# A minibinder against the clostridial arginine repressor

The binder covered a patch of the arginine repressor from Clostridia made of an exposed strand edge, the hydrophobic face beside it, and flanking loops and helices bearing polar and charged groups.

Target sequence: MKSKRQQEILRLIAKYDIDTQEELRAKLAENGFNATQATVSRDMRDLKIIKSSGSDGRYKYVFQEPVNDAKLQTRYAKVLREAVKAVDVAIQLVVVNVYMGMAGAAAVAIDSLALEGVVGSIAGEDTLIVITKDNVSAERVCSFIKEAIK

Starting binder, 94 residues: SRKEVDVRVDGDTVRADIRTRDGVELLRLSIKASKLAKALKESPFANRLLAIIAAIIEIVYRLAGPEVAFYLLLRLLSAMNGKELKGKKFDVDN

The predicted pose of the binder on its target:
């Protein structure tokens, strides 16, 4: 359940092209919500707000609503294609090497794809480890990723 | 150095994010609790899976301290038993 402050954040980024946390804080204050930078940062993370290209090519904050399953799989496969450098299997683990700083995006993609046999994942900076229930599942997930990144 | 830790339960999934104060993400963890519980009961790789989970808890211990590691373990165990629990945020100074 979203707080009144979090609802206002969503309204403001929908109404305005906001591309910095300082600007968002200022808009919140104008609308009666005085929040610290730390609070705004946590709210943005909790709401899964991302930066995306605006109408003029500059980035802005957007809230990305869920899409249907077909569009969702296409979108996440594209994320994997852009993020993944290499993928390999270690028994029941799938070791995914990604471009620097992209392990989090790849982890979200894998989690959201809900692949059969996946128990979870752990991501650092340039490596994502997908944890599966058994070696057969790991081979299947590895093959899926290899096909997605072609 | 100071870290922010967010441990939360999102439906069936237990998540942990560990970040530095300036927002650098050190670790992102996601475990589907019912899938883990089922694999531990049914998989011939259950012992390896337990070792993997223990290693993850140890990594969290080293990054965020014993209070966070123990909390994460309790959240995971509770979620595996089907209990709905609230998440918790930590500020860790080490």

The binder's third strand paired with the target's backbone at V119, S121 and A123, while its first two helices and their connecting loop lay over target I91, Q92, L93, I131 and K133 to N135. All complexes were modeled, and all binding outcomes were predicted from those models rather than measured. Each mutant was made from, and compared with, the best design so far.

## T20S

Binder T20, in the second strand, had no lasting contact with the target. Applied to the starting design, T20S was predicted to be binding-neutral and was not kept. Serine made no lasting contact either, so the missing methyl group probably mattered little.

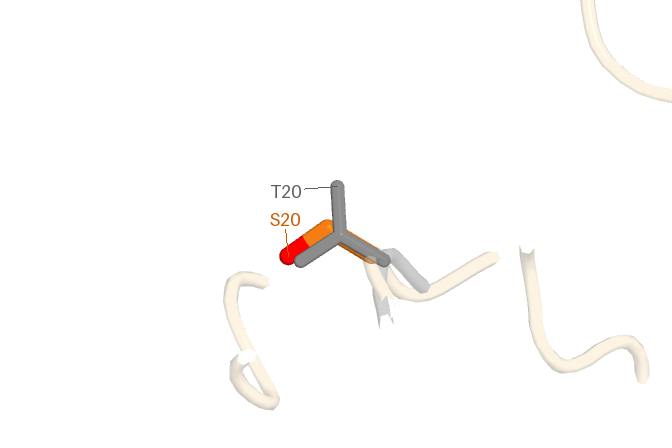
T20S, with no target residue near enough to draw; close-ups show old side chains in gray, new ones in orange and target residues in blue. In every panel, a dashed line is a polar contact in that particular model; the text follows the consensus of the predictions, so the two can differ.

## L49K

Binder L49, in the second helix, only grazed target Q92, I131 and T132. All told, the L49K mutant was predicted to bind far more weakly. No reliable complex emerged. Leucine may have filled a sheltered space that supported the helix, where a charge would be costly.

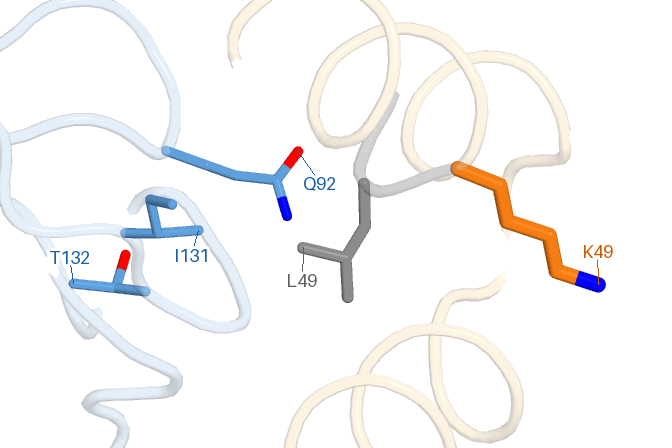
L49K beside target Q92, I131 and T132.

## E4Y + L36F + I52W

Binder E4 lay off the interface, L36 rested on target V119, and I52 nestled against target Q92, L93 and I131. The three replacements together were predicted to reduce affinity. F36 still met V119, W52 met target L93 and I129, and the binder shifted, losing the contacts of its F45 with target Q92 and its I56 with target I122. The larger rings may have pried the surfaces apart.

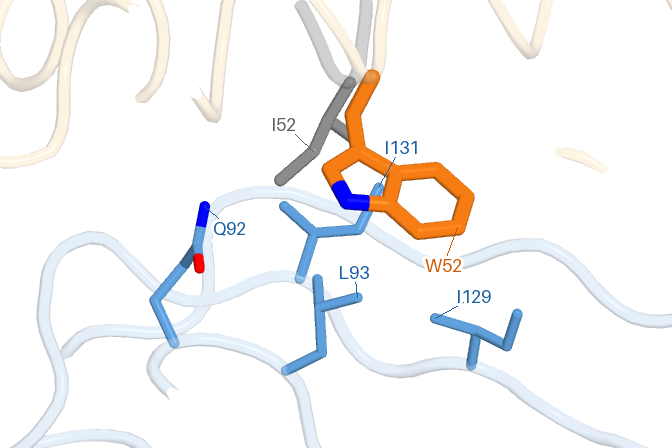
I52W among target Q92, L93, I129 and I131.

## L36K + R48H + L49W

Binder L36 covered target V119, R48 lay along target I91 and Q92, and L49 sat at the fringe of contact. Modeling suggested that this mutant lost much of its affinity. It had no dependable placement. A charge against valine or crowding by tryptophan could have been responsible.

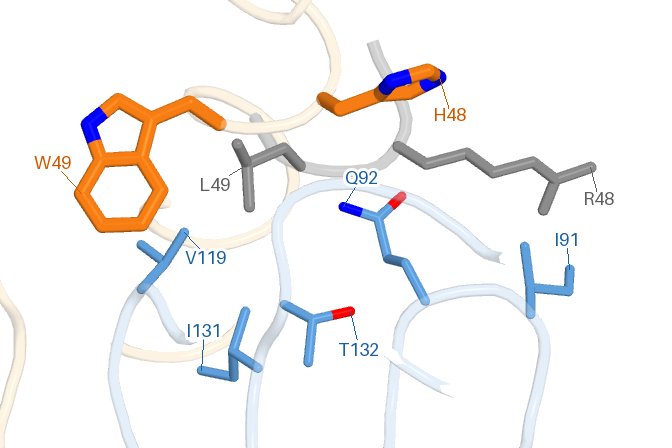
L49W and R48H near target I91, Q92, V119, I131 and T132.

## S43D + L49K + I52M

Binder S43 hydrogen-bonded to the backbone of target K133, while L49 and I52 faced target Q92 and I131. The predicted outcome was a greatly destabilized complex. Its geometry was uncertain, and because L49K alone had done comparable harm, little could be learned about the other replacements.

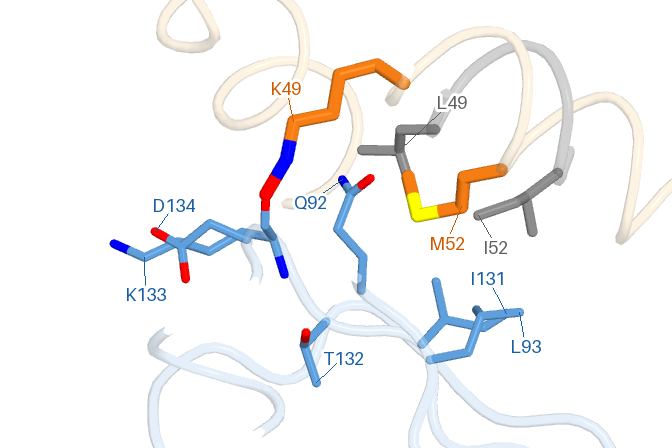
I52M and L49K near target Q92, L93 and I131 to D134.

## L29S + S43K + R48L

Binder L29 leaned on target I122, S43 held the target K133 backbone, and R48 met target I91 and Q92. Once these replacements were made, the modeled interaction was severely undermined. S29 and L48 kept their partners, but K43 had none. The lost hydrogen bond and a polar serine against isoleucine were both plausible causes.

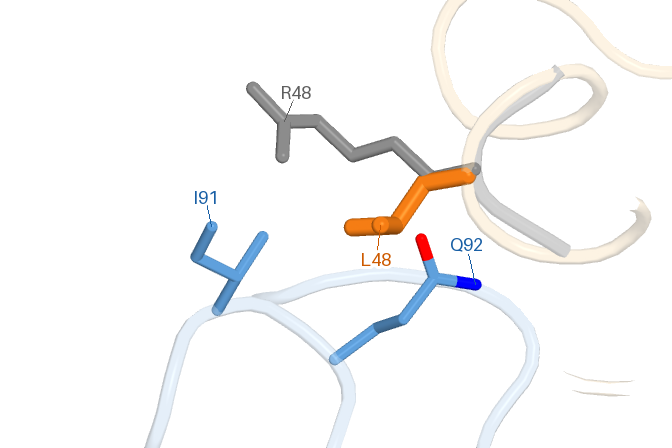
R48L beside target I91 and Q92, with the old binder laid onto the new pose.

## E25R + S30D + K32I

Binder E25 brushed target G104, while S30 hydrogen-bonded to target D111 and K32 formed a salt bridge with it. Applied together, the replacements strongly disfavored binding in the model. The binder moved and both links to D111 vanished, although the backbone pairing at these positions held and R25 only skimmed the surface. D30 may have been repelled by the like charge of D111.

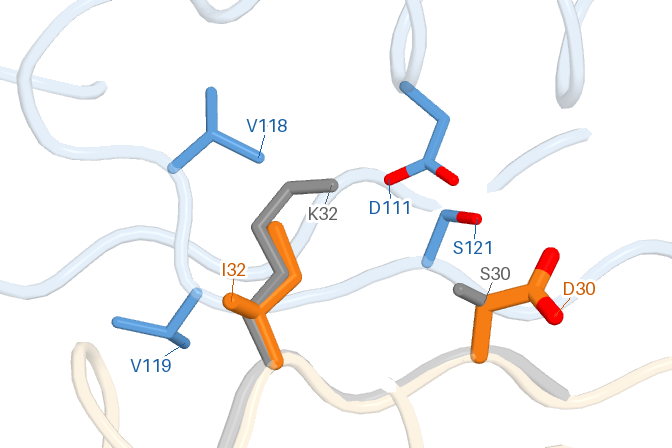
K32I and S30D near target D111, V118, V119 and S121, with the old binder laid onto the new pose.

## L26G + F45Q + K89M

Binder L26 lightly touched target A123 and G124, F45 spread across target I91, Q92, D134 and N135, and K89 was uninvolved. Overall, this mutant was expected to bind more weakly. In a shifted complex, Q45 kept D134 and hydrogen-bonded to the N135 backbone but left I91 and Q92. That bond probably did not repay the loss of the ring, though glycine might also have loosened the strand.

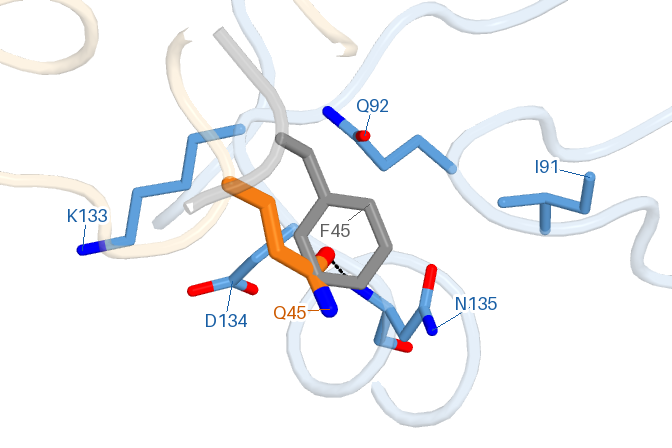
F45Q beside target I91, Q92 and K133 to N135.

## R28E + L29Y + S30P

Binder R28 and S30 paired with the backbone of target A123 and S121, and L29 met target I122. The prediction for this set was sharply affinity-reducing. No trustworthy arrangement was found. Proline lacks the amide hydrogen used in strand pairing, making it a likely, though not isolated, cause.

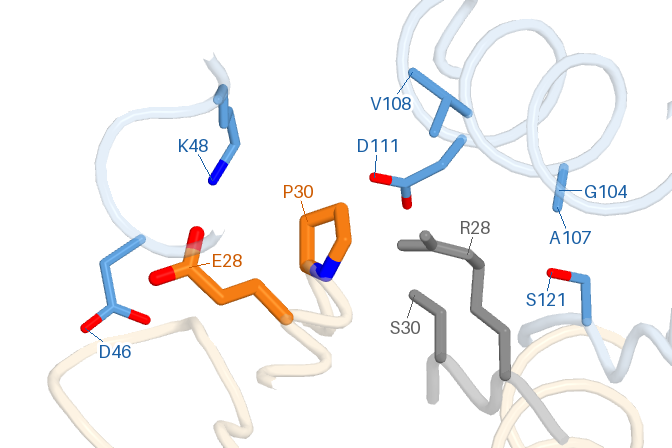
R28E and S30P laid onto the earlier pose, near target D46, K48, G104, A107, V108, D111 and S121.

## V24R + L29V + K32N

Binder V24 had no regular partner, L29 met target I122, and K32 bridged to target D111 while contacting target V119. Modeling suggested that the binder gained affinity, and this mutant became the best design so far. R24 formed a salt bridge with target E125, V29 still met I122, and N32 kept only the backbone bond to V119. The new charge pair or valine's preference for strands may have helped; the bridge from K32 appeared dispensable.

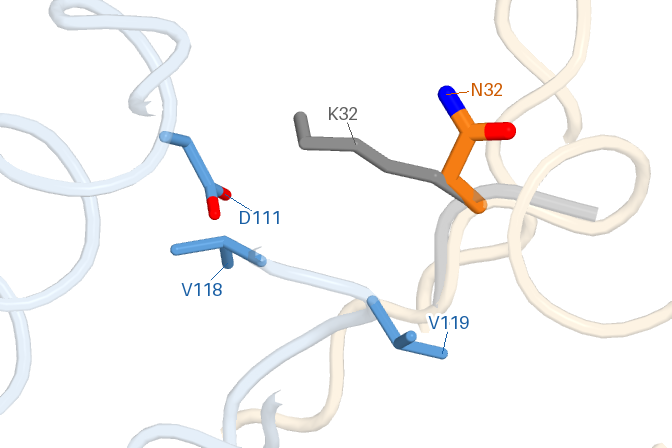
K32N beside target D111, V118 and V119.

## S30D + L36V + F45M

Binder S30 now bonded only to the target S121 backbone, L36 covered target V119, and F45 spanned target I91, Q92, D134 and N135. The computed outcome was a much less stable complex. D30 and V36 retained their partners and binder K35 settled against V119, but M45 lost I91. Acid near target D111 was again suspect, along with reduced hydrophobic cover.

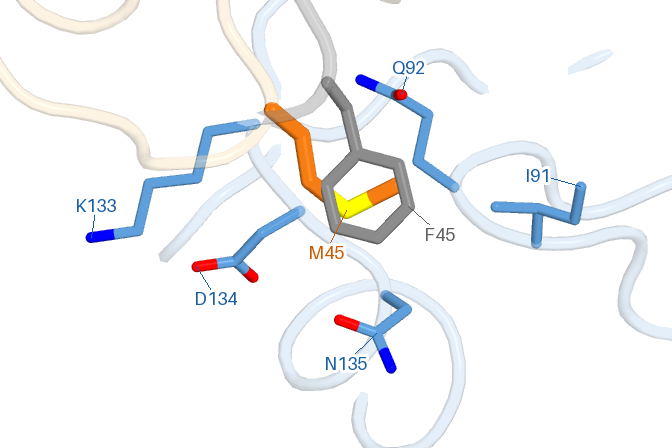
F45M beside target I91, Q92 and K133 to N135.

## R75A

Binder R75, in the third helix, did not engage the target. Once R75A was made, the predicted interaction was strengthened, and the mutant became the best design so far. Alanine did not engage it either, so contacts left the gain unexplained; an effect on the binder's own fold was possible.

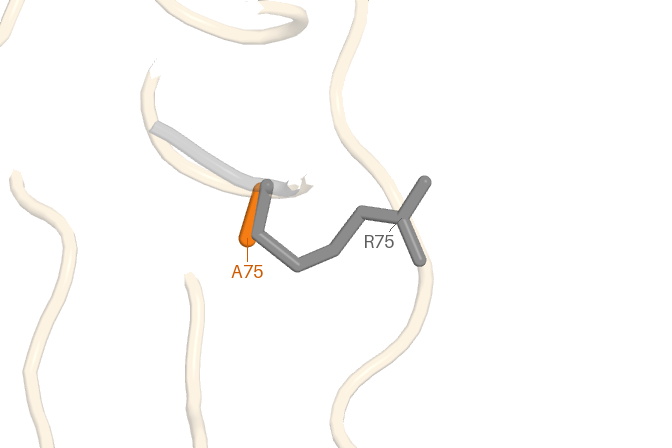
R75A, with the old binder laid onto the new pose and no target residue near enough to draw.

## E4D + E42D + I56T

Binder E4 and E42 had no stable target partners, and I56 rested on target I122. Applied to the best design so far, the replacements were predicted to be binding-neutral and were not kept. T56, branched like isoleucine, still reached I122. Binder V29 lost that contact while R28 gained a salt bridge with target D111, changes that may have offset each other.

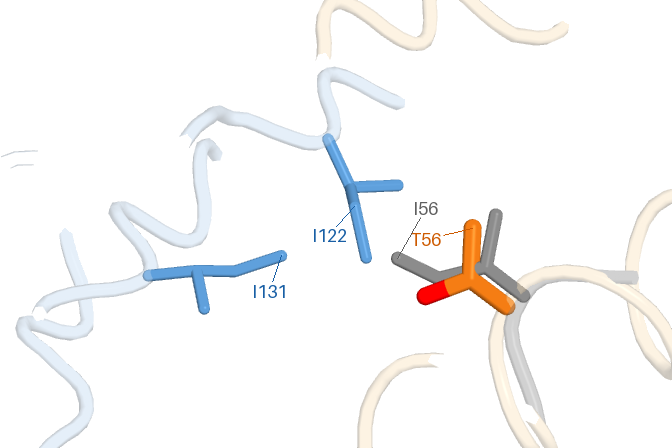
I56T beside target I122 and I131.

## V29F + K35L + S43G

Binder V29 met target I122, K35 skirted target L115, V118 and V119, and S43 bonded to the target K133 backbone. All told, this mutant was predicted to bind much more weakly. F29 still met I122, L35 stayed peripheral and G43 lost the bond, though binder P44 reached target D134. Crowding at 29 or a slacker loop could have explained the decline.

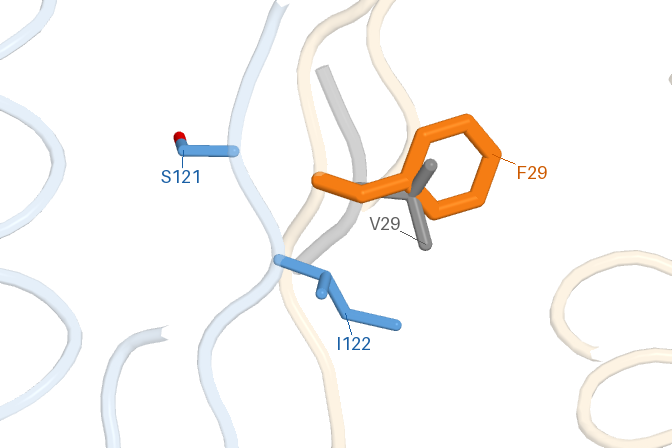
V29F beside target S121 and I122, with the old binder laid onto the new pose.

## R24K + K35H + L49G

Binder R24 by now only grazed target E125, and K35 and L49 lightly touched target V119 and its surroundings. This combination was computed to be strongly affinity-reducing. K24 bridged to E125 and H35 bonded to the target V118 backbone, yet binder A39 and S43 lost target K133. Binder F45 left target I91 for V119, T132 and K133, suggesting that it had moved toward a cavity left by leucine.

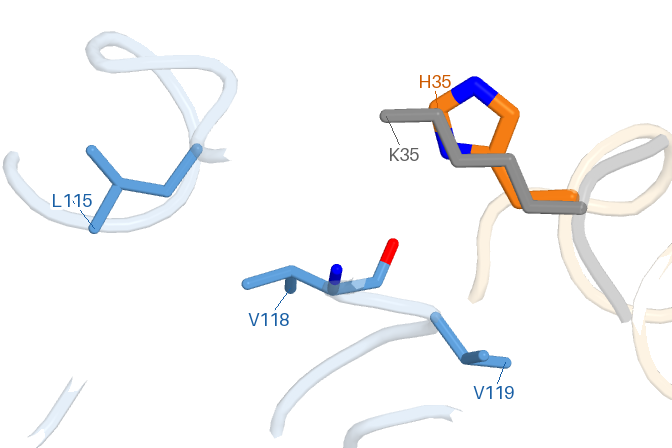
K35H beside target L115, V118 and V119.

## S30R + F45Y + R48E

Binder S30 paired with target S121, F45 covered target I91, Q92, D134 and N135, and R48 met I91. Modeling suggested that the mutant retained about the same affinity, and it was not adopted. R30 preserved the pairing and Y45 all the ring's partners, while E48 merely brushed Q92. Binder R28 reached target A107 and took over the bridge to target D111 from binder R15, which may have helped preserve the balance.

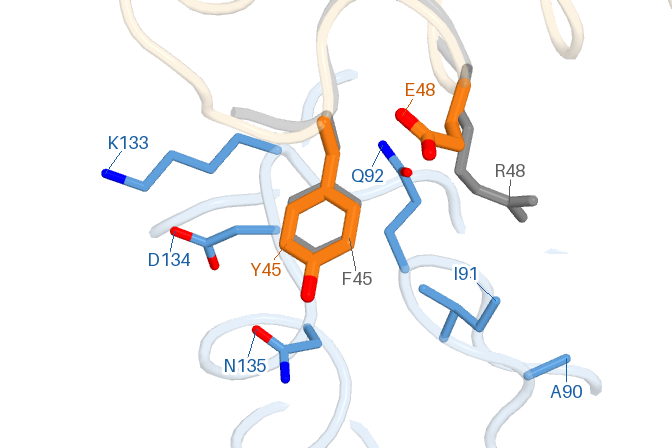
F45Y and R48E near target A90 to Q92 and K133 to N135.

## S43M

Binder S43 hydrogen-bonded to the target K133 backbone. The predicted outcome of S43M was a destabilized complex. Methionine lay against K133 without that bond, and binder F45 lost target I91 and Q92, although binder R48 gained contacts with target Q92 and N135. The small hydroxyl side chain probably positioned the loop carrying F45.

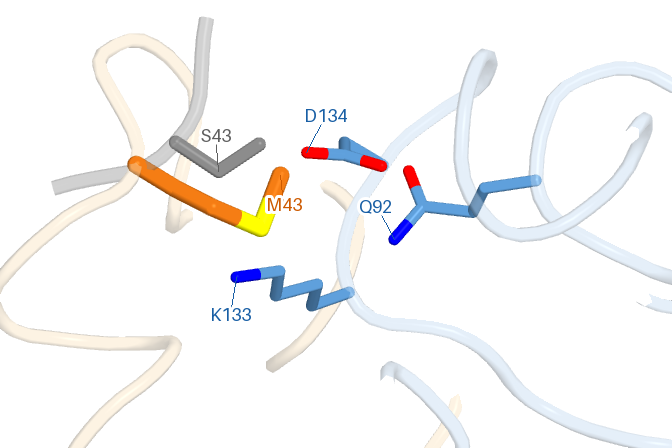
S43M beside target Q92, K133 and D134.

## What the target favored

The best design overall carried V24R + L29V + K32N + R75A. It was predicted to bind better than the start, with a confidently modeled interface.

Final binder: SRKEVDVRVDGDTVRADIRTRDGRELLRVSINASKLAKALKESPFANRLLAIIAAIIEIVYRLAGPEVAFYLLLALLSAMNGKELKGKKFDVDN

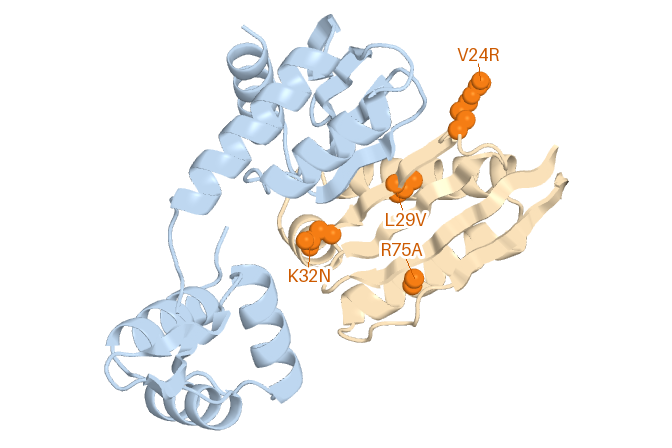
The final complex, with the target pale blue, the binder pale orange and the replaced side chains as orange spheres.

The predictions favored intact backbone pairing from binder positions 28, 30 and 32 to target A123, S121 and V119, with an arginine within reach of target D111. They favored aliphatic side chains at binder 27 and 29 against target I122, at 36 against V119, and at 52 against L93 and I131; threonine was tolerated at 56 in one combination. Over target I91 to Q92 and K133 to N135, they favored serine at binder 43, phenylalanine or tyrosine at 45, and leucine at 49 despite its slight contact.

The clearest things to avoid, each tested alone, were lysine at binder 49 and methionine at 43. Aspartate or proline at 30, large rings at 29, 36, 49 or 52, glycine at 49 and loss of the ring at 45 also accompanied weaker predicted binding, though only in combinations.